Designing a minibinder against the acyl-coenzyme A thioesterase THEM4

A phenylalanine in a loop near the N-terminus marks the binding site on this Chloroflexota THEM4, and a 79-residue minibinder gathers side chains from several strands around it. All structures and binding effects here are predictions from computer models of the interface, not measurements.

Target sequence, possibly one domain of the protein: MALIPEFLDESLPAINADSTDHGCFGCGDGNPHGLRLRFRPYPAGGVWGRFVPSELHQGYLSMTHGGITATILDEAMSWAITNAGDIGVTARMTLSFRNPAHVGESLVVLADVQQRRGRLIDAAATLYRERDGAIIAQAEGRFMRVTQEQAAAWAVAYAADTPDSVFGRAATRNASS

Starting binder: MLKVEDLKQITDKIFMIDLNENSRLIISKARDEDGKRLYAALIKSSSGIIIPFEGKPFKAFDKLEDAQDIIDEAIKIIN

Here is the predicted structure of the unmutated complex.
Amino acid sequence: MALIPEFLDESLPAINADSTDHGCFGCGDGNPHGLRLRFRPYPAGGVWGRFVPSELHQGYLSMTHGGITATILDEAMSWAITNAGDIGVTARMTLSFRNPAHVGESLVVLADVQQRRGRLIDAAATLYRERDGAIIAQAEGRFMRVTQEQAAAWAVAYAADTPDSVFGRAATRNASS
Amino acid sequence: MLKVEDLKQITDKIFMIDLNENSRLIISKARDEDGKRLYAALIKSSSGIIIPFEGKPFKAFDKLEDAQDIIDEAIKIIN
Repeated sequence: MALIPEFLDESLPAINADSTDHGCFGCGDGNPHGLRLRFRPYPAGGVWGRFVPSELHQGYLSMTHGGITATILDEAMSWAITNAGDIGVTARMTLSFRNPAHVGESLVVLADVQQRRGRLIDAAATLYRERDGAIIAQAEGRFMRVTQEQAAAWAVAYAADTPDSVFGRAATRNASS
Repeated sequence: MLKVEDLKQITDKIFMIDLNENSRLIISKARDEDGKRLYAALIKSSSGIIIPFEGKPFKAFDKLEDAQDIIDEAIKIIN
């Protein structure tokens, strides 16, 4: 039986709603093959998202490819980091696959930033099947905060028209720190 | 000994208690698919990884006053 925590609030705007005009495979509207992931905040500093795999995401018959699962986890951790005010790139990701995710099943990802050490940012994510709560996979990720110069370039490239977006604020903050 | 009285309400929907220096229990108001009001508990490590209840991220229970059993179960899981 599906259990829906009330902190998974779909009435909140997605934190990345204003940051989709690009070709990212995870969240970009400009990628016709992309997952178009959207993330919302939840209390205690994390983000969450929902995704329903289709046949286009299939690995073995009726099963979602493990790489799609990895993409969902990585993107969620990246947006948790961005929501916390940093722009980082993936340096390492460790995944544990627990159960298969089938095509057509609603999946929920939860991601949180754990700690920062200089330019290193640690995050974690859990992907589960909404219907019965089975954990599909969990990840721990280590991200490297971008340089000030790179953050400034990305503020121009991705947020020139949306400086007050979550991404725009994070990129501006990182360009000046 | 951790008790249900040690739960702290963080928001109108969320209660928390530290289980030890490395983990906490988070309890949320929740609904089932029929709209019935209940609670969902999850264990989060200090690294942010969800520590499952028997392979699931959440454990359901009906009344906040019954959270003592959930706290006790969570302590067993992390030990």

Binder strand 3 pairs through its backbone with target A2, I4 and E6, while binder I14, S28, L42 and F58 surround the phenylalanine, F7. A binder loop, including I49, I50 and P57, lies across the target's sheet. Every replacement is in the binder, and each mutant is compared with the parent sequence, the best design up to that point.

Mutant 1. K13D/S46Q/G48D gives much lower predicted affinity, with no reliable bound structure. In the parent sequence, binder K13 rests against target E6, and binder G48 lies near target D112. Both new aspartates would face acidic side chains, so repulsion is plausible, though the effect of S46Q, beside target Q114, cannot be separated out.

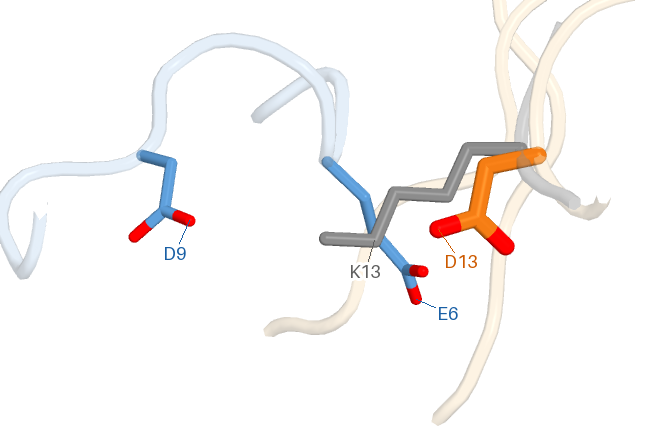
K13D near target E6 and D9, with the mutant laid onto the parent's pose, the old side chain gray, the new one orange and target residues blue. The close-ups each come from a single predicted structure, whose polar contacts are dashed; a bond that most other predictions lack is treated as absent in the text.

Mutant 2. With K13Q/E33K/I50R, predicted affinity is far lower, and the pose becomes uncertain. Binder I50 normally covers target L110 and T126, a patch that probably suits a compact hydrocarbon better than a long, charged arginine. The mutant also removes the positive charge beside target E6 and reverses the charge of binder E33, which touches target M1.

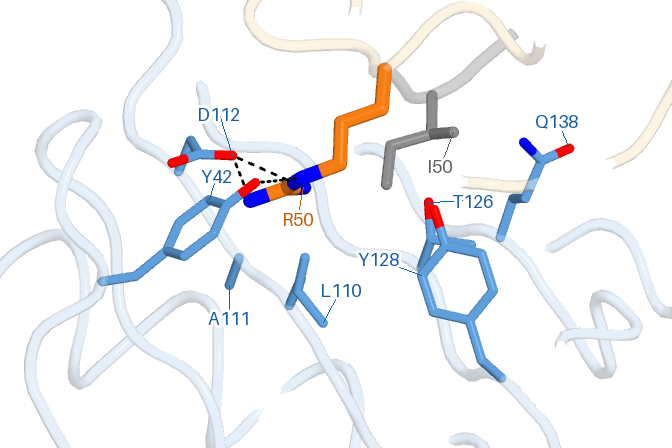
I50R among target residues including L110, T126 and Q138.

Mutant 3. K56E/F58A lowers predicted affinity sharply and leaves no dependable pose. Binder F58 spans target L3, P5, F7 and Y128, a hydrophobic cluster that alanine is too short to fill. Binder K56 lies on target G133, so glutamate there may also be repelled by the adjacent D132.

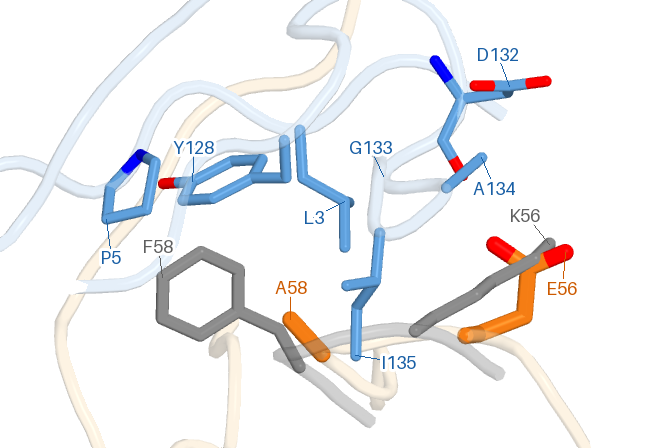
F58A and K56E with target L3, P5, Y128, D132 and G133.

Mutant 4. Predicted affinity is higher for A40I/I49M. On binder strand 4, A40 touches only target L3, whereas isoleucine also reaches P5, while binder F58 gives up contact with target L3 and F7. Binder M49 keeps the isoleucine's partners, target A124, Q138 and E140. Fuller hydrophobic packing at position 40 is a reasonable explanation, but flexible methionine may also fit the sheet better. Both replacements enter the parent sequence.

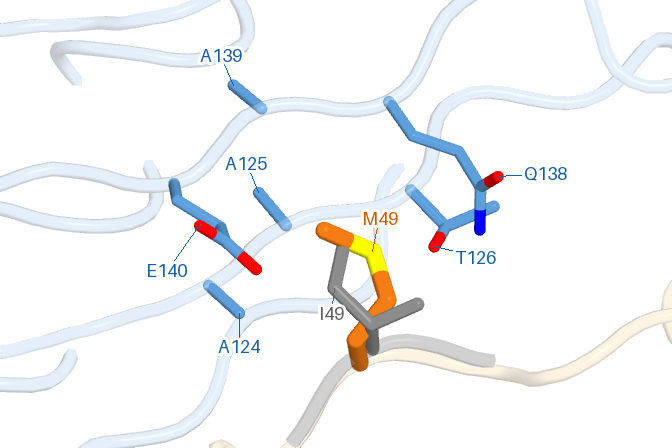
I49M against target A124, Q138 and E140.

Mutant 5. G48K/I50D has far lower predicted affinity, and its placement on the target is unreliable. Aspartate would set a charge on target L110 and T126, where binder I50 provides nonpolar cover. Lysine at binder position 48 might have paired with target D112, but any such benefit fails to show in this combination.

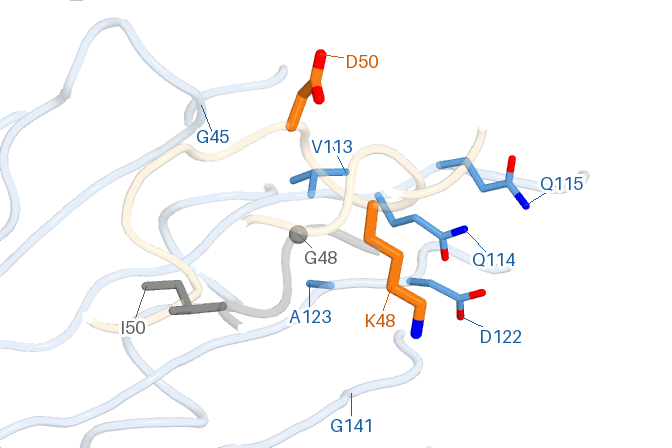
I50D and G48K, laid onto the parent's pose, with target residues including V113, Q114 and D122.

Mutant 6. For S47P/F58H, predicted affinity is much lower, and no trustworthy complex emerges. Proline restricts the binder loop where S47 meets target Q114. Histidine keeps a ring at binder position 58, but a smaller, more polar one, presumably a poorer partner for target P5 and Y128. Either could be responsible.

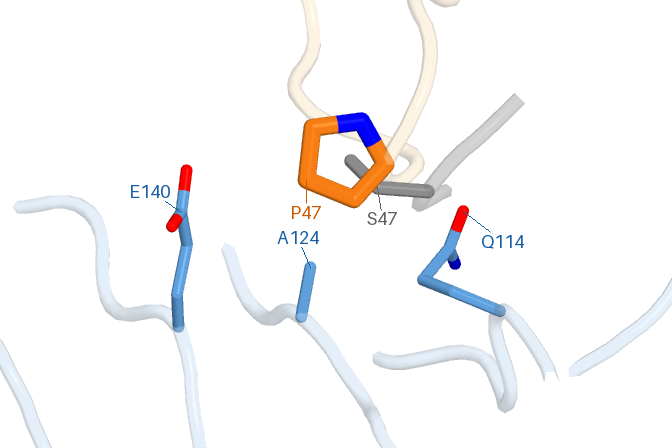
S47P near target Q114, A124 and E140.

Mutant 7. S46Y/F58W brings much lower predicted affinity. Binder Y46 only grazes target Q114, as serine does, and W58 keeps the phenylalanine's contacts with target P5 and Y128. Packing is lost elsewhere: binder E33 on target M1, binder I40 on target L3 and binder K44 on target Y42. One of the larger rings may be nudging the binder out of position.

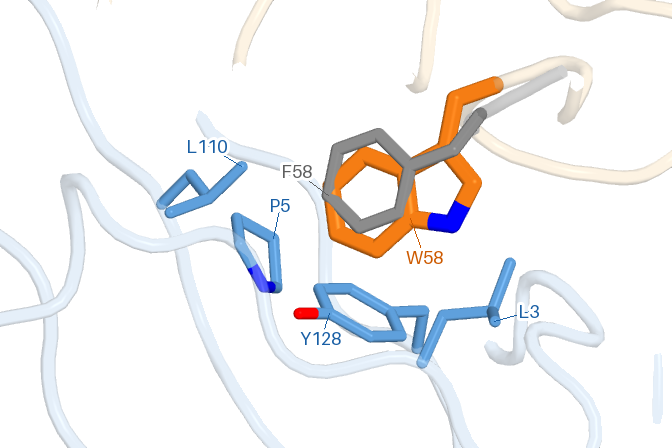
F58W beside target L3, P5, L110 and Y128.

Mutant 8. Predicted affinity is far lower with K13R/I26L/L42P, which has no well-defined pose. Arginine preserves the charge near target E6, and leucine is a mild change at a position that only brushes target A44. Proline is the likeliest culprit, since it replaces a leucine lying on target F7 and removes a backbone hydrogen-bond donor within binder strand 4.

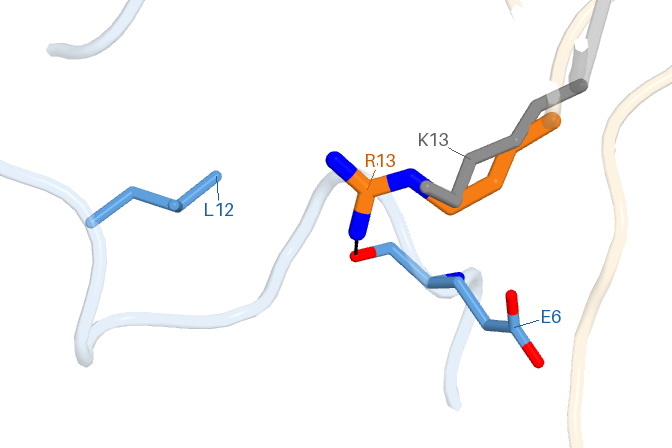
K13R near target E6 and L12.

Mutant 9. S47Y/P52E leaves predicted affinity much lower. Binder Y47 stays against target Q114 and adds a hydrogen bond to it from the backbone. Binder E52 forms a salt bridge with target R98, but the proline's packing on target I135 is gone. The new polar contacts apparently do not make up for losing that nonpolar fit or the proline's hold on the loop, although tyrosine may carry its own cost.

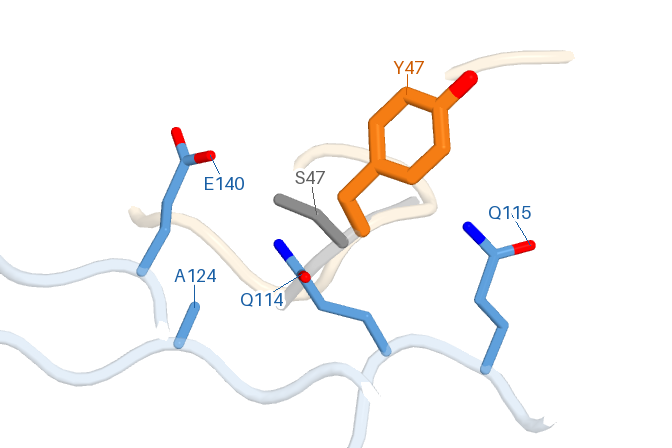
S47Y with target Q114, Q115, A124 and E140.

Mutant 10. A30F/K44R yields far lower predicted affinity and an unresolved binding mode. Binder A30 sits on the pairing strand, just touching target I4, P5 and E6, where a phenyl ring may not fit. Binder K44 hydrogen-bonds to target Y42 and forms a salt bridge with D112. Arginine retains the charge but may not match that geometry.

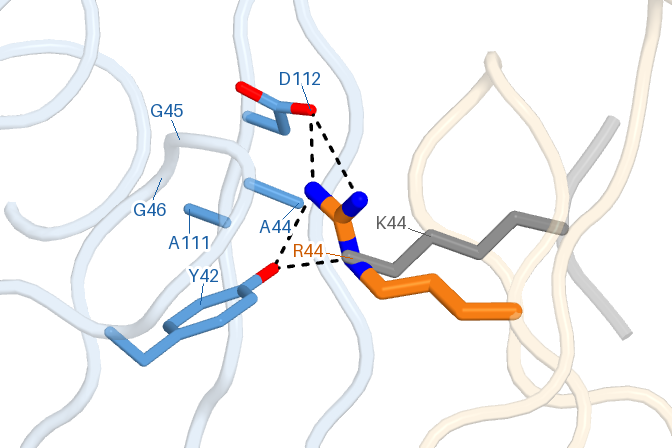
K44R near target Y42, A44 and D112.

Mutant 11. With A30V/D32Q, predicted affinity is again much lower, and the pose cannot be trusted. Even valine may crowd the strand pairing at binder position 30, which would agree with the phenylalanine result. Binder D32, which lies against target M1, also loses its charge, so the case for a size limit remains indirect.

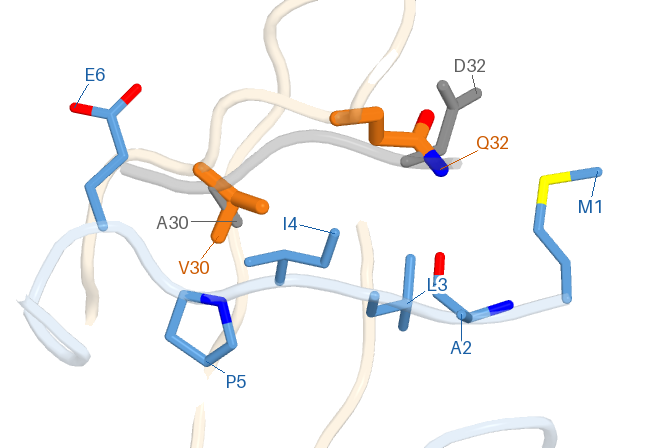
D32Q and A30V, laid onto the parent's pose, alongside target M1 through E6.

Mutant 12. I26F/A41G has higher predicted affinity. Binder I26 hardly reaches target A44, while phenylalanine settles against it, plausibly covering more of that small nonpolar residue. Binder position 41 has no lasting target contact as alanine or glycine, so any contribution is probably indirect. Binder F58 regains target F7 as binder L42 slips away from it. The pair is carried forward.

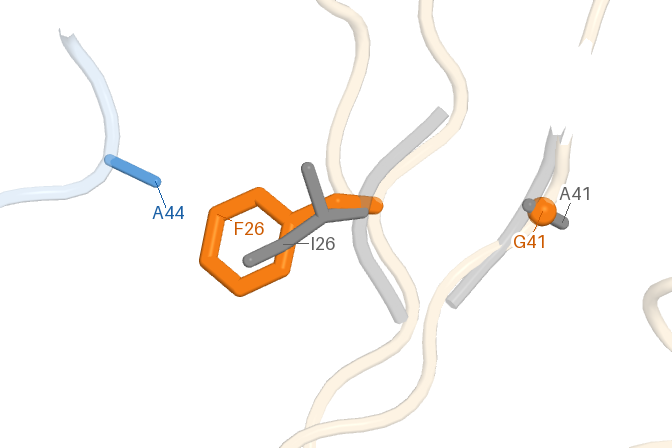
I26F and A41G with target A44.

Mutant 13. G48V/K56H makes predicted affinity far lower. Binder V48 presses against target D112, V113 and Q114, where glycine scarcely touches the surface. Binder H56 keeps the lysine's hydrogen bond to the target D132 backbone and its contact with G133, and binder F58 leaves target F7. These contacts do not explain so large a drop, though a beta-branched valine may strain the loop.

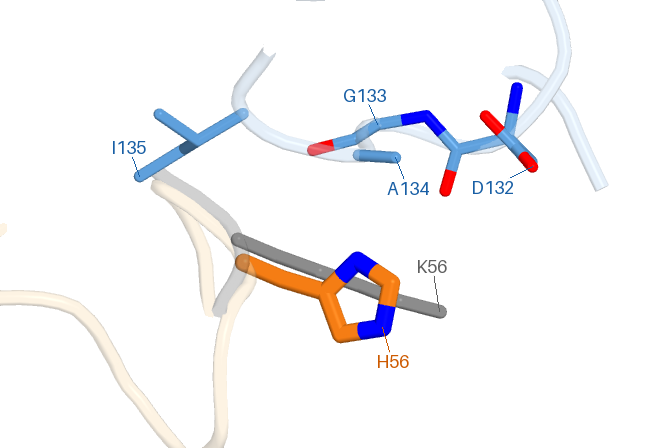
K56H beside target D132, G133, A134 and I135.

Mutant 14. Predicted affinity is about the same for T11D/I50V. On binder strand 1, D11 makes firmer contact with target P43 than threonine does. The shorter binder V50 loses target L110 but keeps T126 and its backbone hydrogen bond to Q138, while binder F58 lets go of target F7. A smaller hydrophobic residue thus seems tolerable at position 50, unless opposing effects cancel. The parent sequence stays as it is.

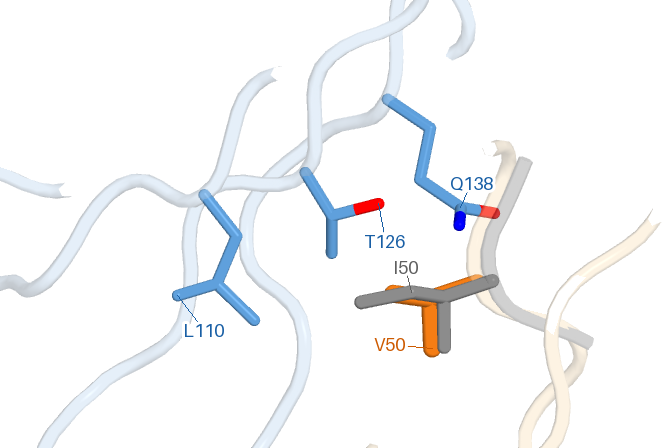
I50V against target L110, T126 and Q138.

Mutant 15. T11D/L42F/E54Q gives higher predicted affinity. Binder L42 by now only skims target F7, whereas phenylalanine contacts both F7 and A44. Binder D11 again meets target P43, and position 54 has no persistent contact before or after. Binder K44 trades its packing on target Y42 for a hydrogen bond to the target A44 backbone, and binder F58 loses target F7. Since T11D brings no net gain in mutant 14, the new aromatic packing is the likelier cause, though it is not isolated. All three replacements are kept.

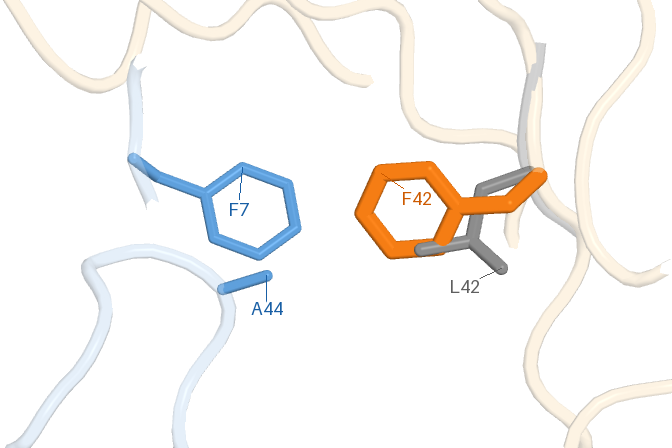
L42F with target F7 and A44.

Mutant 16. G48N/K56Q leaves predicted affinity essentially unchanged. Binder N48 lies against target D112 and hydrogen-bonds to the V113 backbone, and binder Q56 preserves the lysine's contacts with target D132 and G133. The binder S47 backbone gains a hydrogen bond to target Q114, while binder M49 loses target A139 and binder P57 loses target G133. Asparagine readily adopts glycine-like backbone angles, which may be why it is tolerated. Neither replacement is adopted.

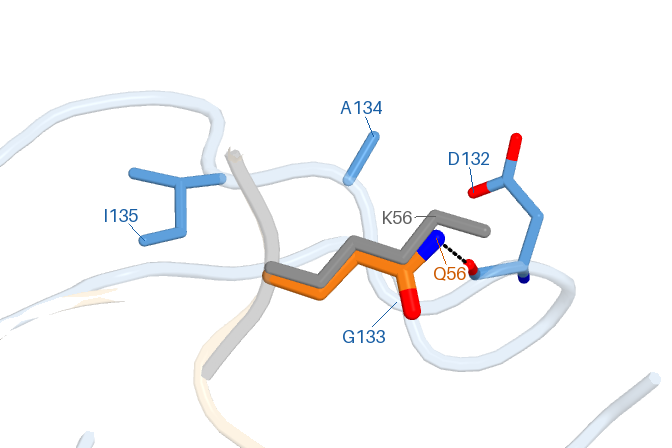
K56Q beside target D132, G133, A134 and I135.

The best design overall is mutant 15, carrying T11D/I26F/A40I/A41G/L42F/I49M/E54Q. Its interface is modelled with confidence, and its predicted affinity is much higher than that of the starting binder.

Final binder: MLKVEDLKQIDDKIFMIDLNENSRLFISKARDEDGKRLYIGFIKSSSGMIIPFQGKPFKAFDKLEDAQDIIDEAIKIIN

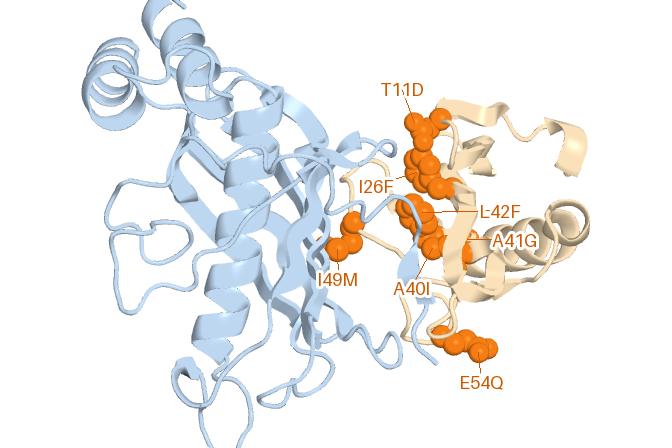
The final complex, with the target pale blue, the binder pale orange and side chains that differ from the start as orange spheres.

The predictions favor a binder that pairs its backbone with the target's N-terminal segment and packs hydrophobic side chains beside it: binder I40 on target L3 and P5, binder F42 on target F7 and A44, and binder F26 on A44. On the target's sheet, they favor methionine at binder position 49, isoleucine or valine at 50, proline at 52 against target I135, and phenylalanine at 58 against target P5 and Y128. The best design also keeps binder K13 and R31 by target E6, and binder K44 by target D112.

The predictions argue against charges at binder position 50, smaller or larger substitutes for F58, added bulk at 30, and proline at 42 or 47. Position 48 appears to suit glycine or asparagine, and position 56 lysine or glutamine. Every mutant combines several replacements, so these preferences are inferences, and extra contacts alone do not ensure higher predicted affinity.